# Reshaping a minibinder against calmodulin-related protein 97A

The surface covered by the binder was a hydrophobic hollow in the C-terminal half of calmodulin-related protein 97A, together with its acidic rim and a patch of the N-terminal helix. The binder, a helical miniprotein of 93 residues, laid its third helix in the hollow while its first two helices reached the edges.

Target sequence: MSELTEEQIAEFKDAFVQFDKEGTGKIATRELGTLMRTLGQNPTEAELQDLIAEAENNNNGQLNFTEFCGIMAKQMRETDTEEEMREAFKIFDRDGDGFISPAELRFVMINLGEKVTDEEIDEMIREADFDGDGMINYEEFVWMISQK

Starting binder: SRERRRFERLVERLREIVERIRRVVERLREIRRRGEGGESVENAEEILRMAERILEEEVENLSVEELPRLIGALRVAEWVYEMMAERHERRLQ

All structures and outcomes here were computed, and none was confirmed by experiment. Each step was built on and compared with the current lead, initially the starting binder.

## Step 1: R2M

R2M left computed binding about level, and the lead was unchanged. In the binder's first helix, Arg2 had only grazed target Glu11, Thr38 and Leu39, and methionine likewise brushed Glu11 and Leu39. Neither side chain appeared to contribute much.

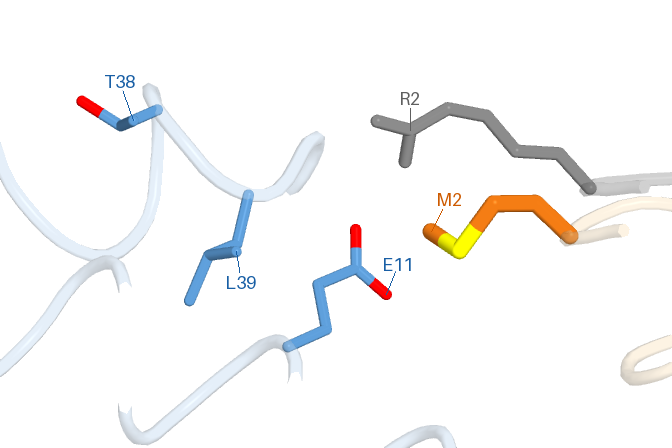
R2M near target Glu11, Thr38 and Leu39, with the old side chain gray, the new one orange and target residues blue. Only one of the repeated predictions is pictured each time, with dashes for its possible hydrogen bonds; the discussion ignores those that don't recur across predictions.

## Step 2: R75D and R91Y

With R75D and R91Y, the design came out far behind in the prediction and was dropped. In the third helix, Arg75 had formed a salt bridge with target Glu84 and rested against Met85, while Arg91 had paired with target Glu120. The variant could not be placed reliably. Aspartate may have been repelled by the acidic rim, but the two replacements were not separated.

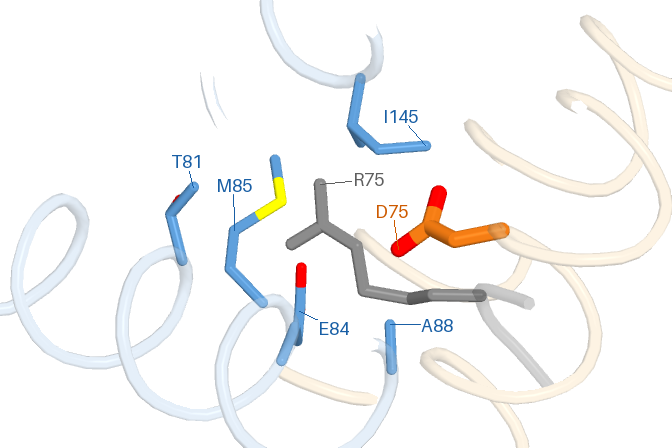
R75D with target Thr81, Glu84, Met85, Ala88 and Ile145.

## Step 3: R5Q and I71N

The design carrying R5Q and I71N was predicted to bind more tightly and became the current lead. Binder Gln5 gave up arginine's salt bridges to target Glu7 and Glu11, but kept its packing against Gln8 and added a hydrogen bond to it. In the third helix, Asn71 lay against target Glu84 as isoleucine had, and a polar group may have suited that charged neighbor better. Binder Arg75 also gained a hydrogen bond to the backbone of target Ile145. Neither replacement could be credited alone.

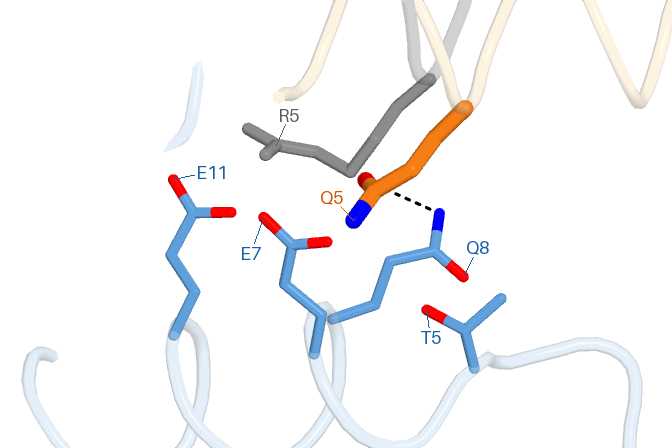
R5Q with target Thr5, Glu7, Gln8 and Glu11.

## Step 4: P68N

P68N made little difference to predicted binding and was not kept. Pro68, early in the third helix, had leaned on target Glu83, whereas asparagine only skimmed Glu83 and Glu87. The proline's contact seemed dispensable.

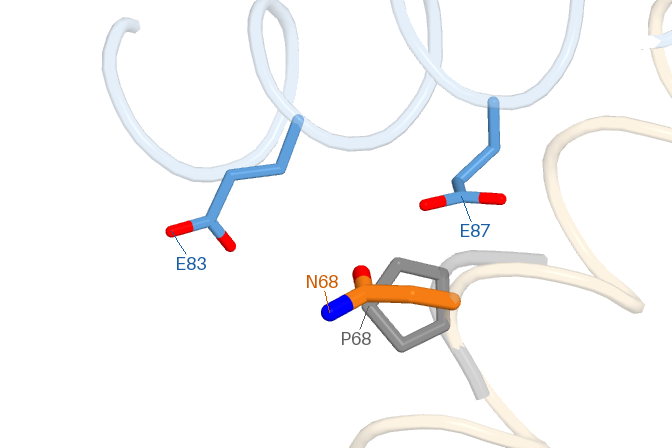
P68N beside target Glu83 and Glu87.

## Step 5: N43I and G72R

Computed binding fell sharply with N43I and G72R, so the lead stood. Asn43, in the binder's second helix, had hydrogen-bonded to target Glu114 and the backbone of Gly113, which an isoleucine side chain cannot do. Binder Gly72 had sat close to target Glu84, Glu87, Ala88 and Ile91, perhaps with no room for arginine. No dependable complex emerged to distinguish these explanations.

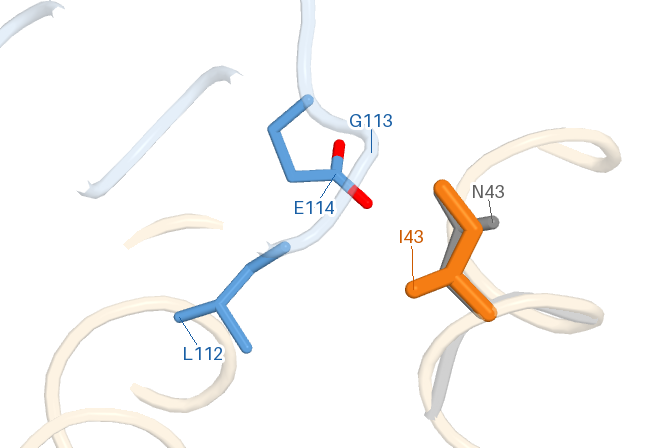
N43I near target Leu112, Gly113 and Glu114, with the variant superimposed on the earlier design's pose.

## Step 6: A77I

A77I came out behind in the prediction and was discarded. Both side chains at this third-helix position packed against target Leu112. Elsewhere, binder Tyr81 gained a hydrogen bond to target Glu114, but Asn43, Arg75 and Arg87 lost packing against target Gly113, Ile145 and Met124, respectively. The bulkier, branched residue may have nudged the helix out of its seat.

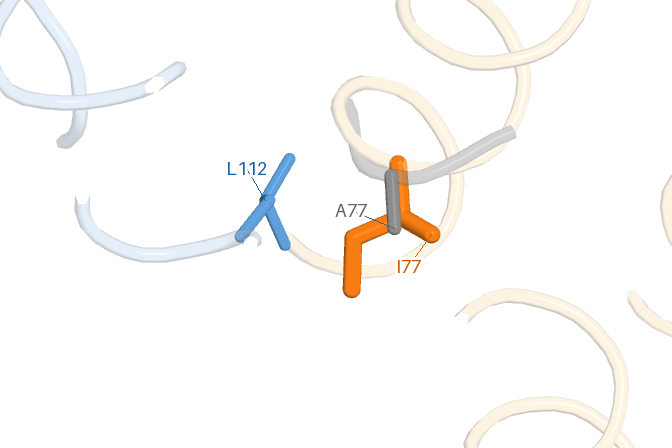
A77I next to target Leu112.

## Step 7: G72F and A77V

Combining G72F with A77V gave a design predicted to bind much more weakly, and it was set aside. Its position on the target was uncertain. Both replacements enlarged small residues, Gly72 near target Ala88 and Ala77 against target Leu112. Crowding would fit the earlier results at both sites, although Gly72 was never changed alone.

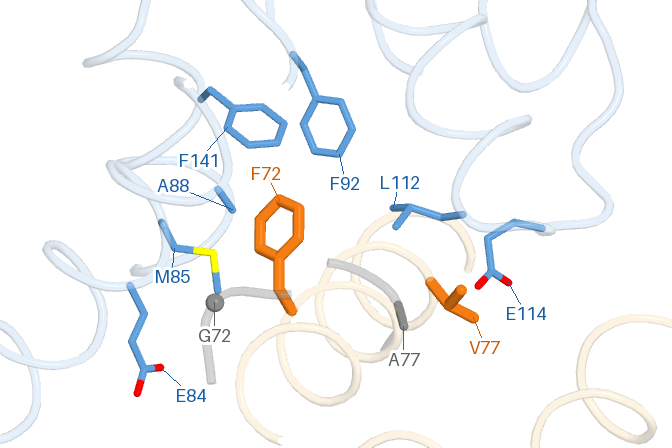
G72F and A77V with target Glu84, Met85, Ala88, Phe92, Leu112, Glu114 and Phe141.

## Step 8: S40H and N43R

S40H and N43R sent computed binding far down, and neither was retained. In the second helix, His40 preserved serine's hydrogen bond to target Glu114. Arg43, however, lost both of asparagine's hydrogen bonds and made no salt bridge in return. Short polar side chains probably fitted this target loop better, though either replacement could have contributed.

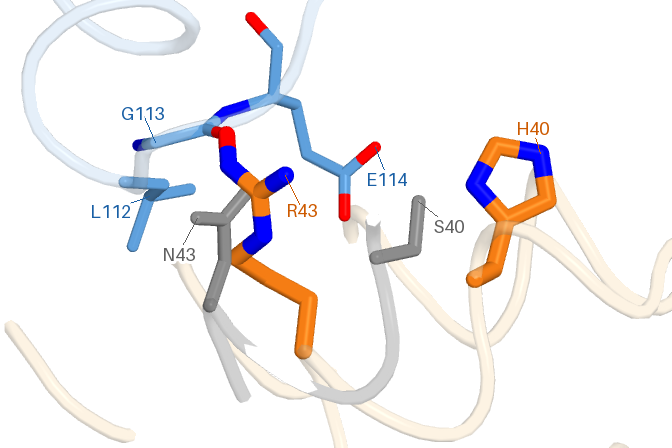
S40H and N43R beside target Leu112, Gly113 and Glu114.

## Step 9: P68A

The P68A variant was predicted to bind more weakly, leaving the lead in place. Alanine packed against target Glu83 just as proline had. The contacts did not explain the decline, especially since asparagine had been tolerated with less contact.

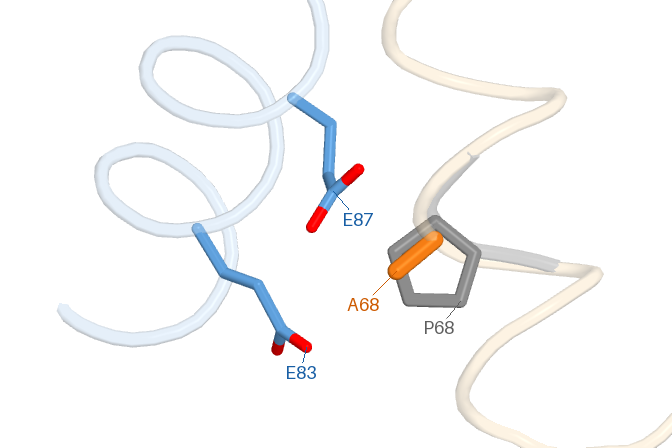
P68A beside target Glu83 and Glu87.

## Step 10: N43D and Y81F

Together, N43D and Y81F came out behind in the prediction and were not carried forward. Binder Asp43 lost the hydrogen bonds to target Gly113 and Glu114. In the third helix, Phe81 lost tyrosine's hydrogen bond to the backbone of target Leu112 and its packing on Glu114. Binder Ser40 also let go of Glu114. Both replacements removed hydrogen-bond donors facing the same loop, a plausible shared cause.

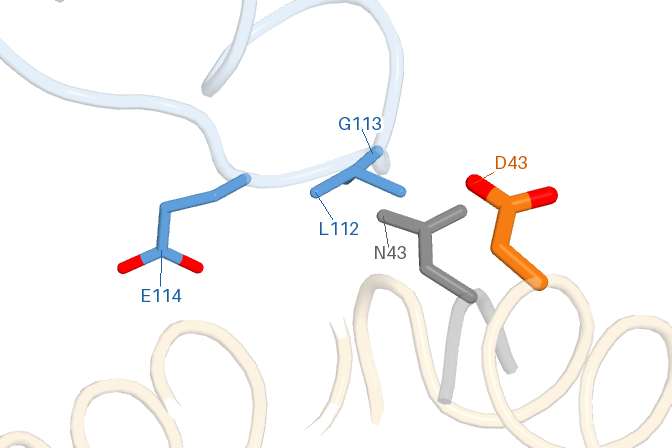
N43D near target Leu112, Gly113 and Glu114.

## Step 11: E82S

Computed binding held roughly steady with E82S, and the lead stayed. Glu82, in the third helix, had touched the target's terminal Lys148 without forming a salt bridge. Serine hardly reached it, suggesting that this contact mattered little.

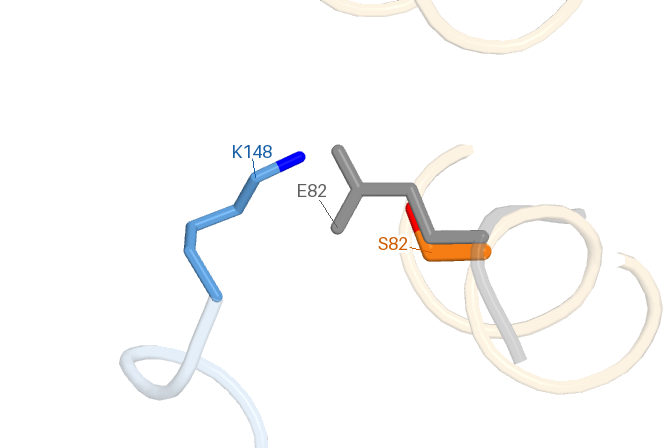
E82S near target Lys148.

## Step 12: Q5R and L70R

Computed binding went down with Q5R and L70R, and the pair was dropped. Binder Arg5 regained a salt bridge to target Glu11 but gave up glutamine's contacts with Gln8, while binder Arg2 lost its own bridge to Glu11. Position 70, in the third helix, had no stable target contact either way. This agreed with step 3 in favoring Gln5, though an indirect effect of L70R remained possible.

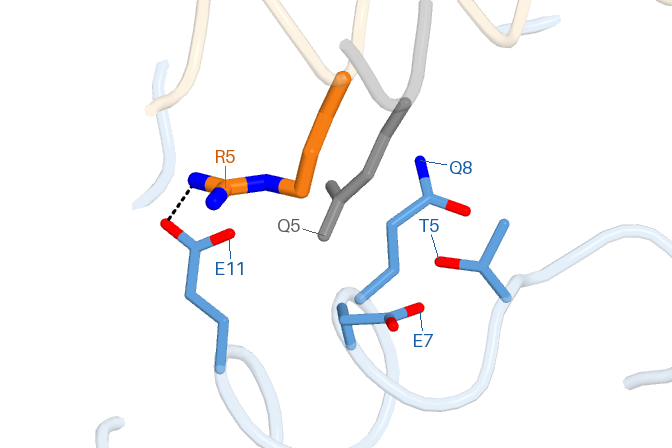
Q5R with target Thr5, Glu7, Gln8 and Glu11.

## Step 13: V76Y

V76Y fell far behind in the prediction and was discarded. Val76 had pointed from the third helix into the hollow, against target Ala88 and Phe92. With tyrosine, no reliable binding arrangement was found. Its ring was probably too large for the space that valine filled.

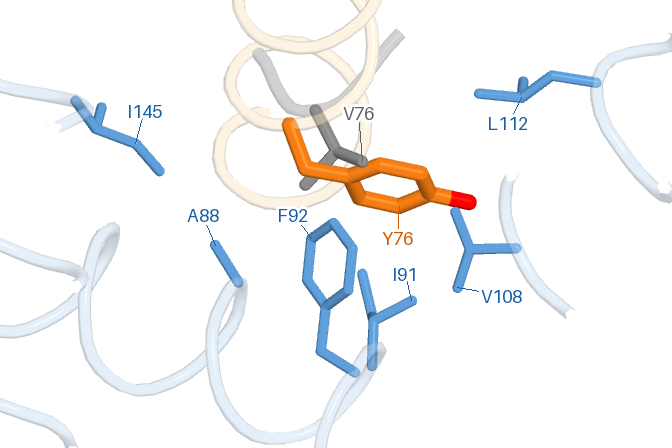
V76Y with target Ala88, Ile91, Phe92, Val108, Leu112 and Ile145.

## Step 14: R75I

R75I finished about even in the prediction and did not replace the lead. Isoleucine lost the salt bridge to target Glu84 and the hydrogen bond to the Ile145 backbone, while binder Asn71 picked up a hydrogen bond to Glu84. Arginine was thus replaceable here, suggesting that the large drop in step 2 owed more to the added negative charge or to R91Y.

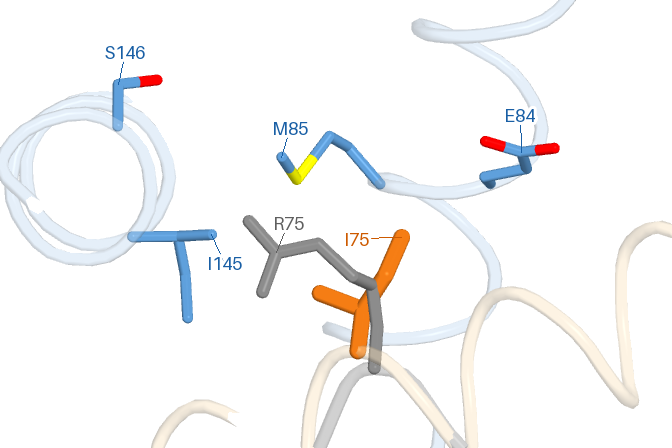
R75I with target Glu84, Met85, Ile145 and Ser146.

## Step 15: N71R

With N71R, computed binding went up, and the variant became the current lead. Asn71 had simply packed against target Glu84. Arginine kept that contact, formed salt bridges with Glu83 and Glu84, and hydrogen-bonded to the backbone of Asp80. Its long, positive side chain apparently suited this acidic cluster, even though binder Arg13 lost its bridge to Glu84 and moved near the like-charged target Arg77.

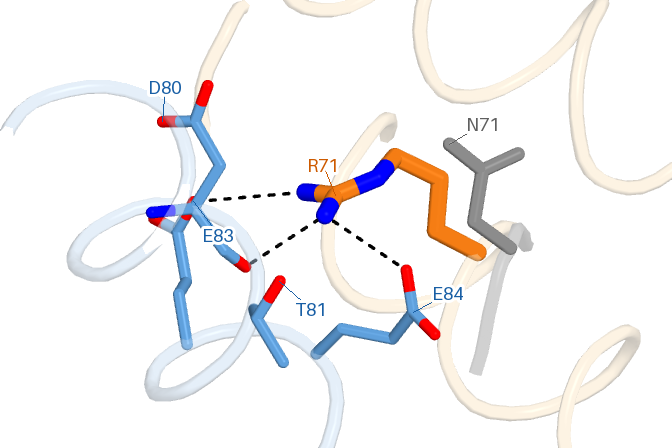
N71R with target Asp80, Thr81, Glu83 and Glu84.

## What the predictions favored

The best design came from step 15 and differed from the start by R5Q and I71R. It was predicted to bind much more tightly than the starting binder, with a confidently modelled interface.

Final binder: SRERQRFERLVERLREIVERIRRVVERLREIRRRGEGGESVENAEEILRMAERILEEEVENLSVEELPRLRGALRVAEWVYEMMAERHERRLQ

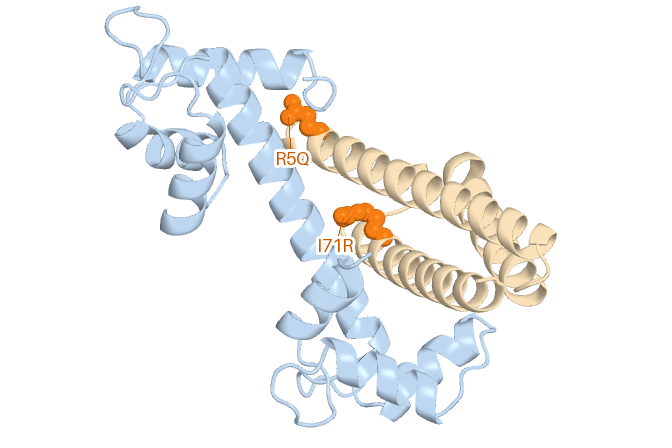
The final complex, with the target pale blue, the binder pale orange and the side chains changed from the start as orange spheres.

The modelled interface rested on binder Val76, Trp79, Val80, Met83 and Met84, which filled the hollow lined by target Phe92, Leu105, Met109, Met124 and Ile145. Of these, only Val76 was varied. The predictions favored compact side chains at binder positions 76 and 77 and, less certainly, glycine at 72.

At the acidic rim, they favored arginine at binder position 71, while Arg87 and Arg91 paired with target Glu123 and Glu120. At the target loop from Leu112 to Glu114, they favored keeping the neutral hydrogen-bond donors Ser40, Asn43 and Tyr81, with Gln5 facing target Gln8 at the other edge, although these preferences came from paired replacements. Binder positions 2, 75 and 82 each tolerated an uncharged substitute, and position 68 accepted asparagine but not alanine. The changes to avoid, by these predictions, were extra bulk beside the hollow, lost hydrogen bonds at the loop and, probably, negative charge facing the target's glutamates.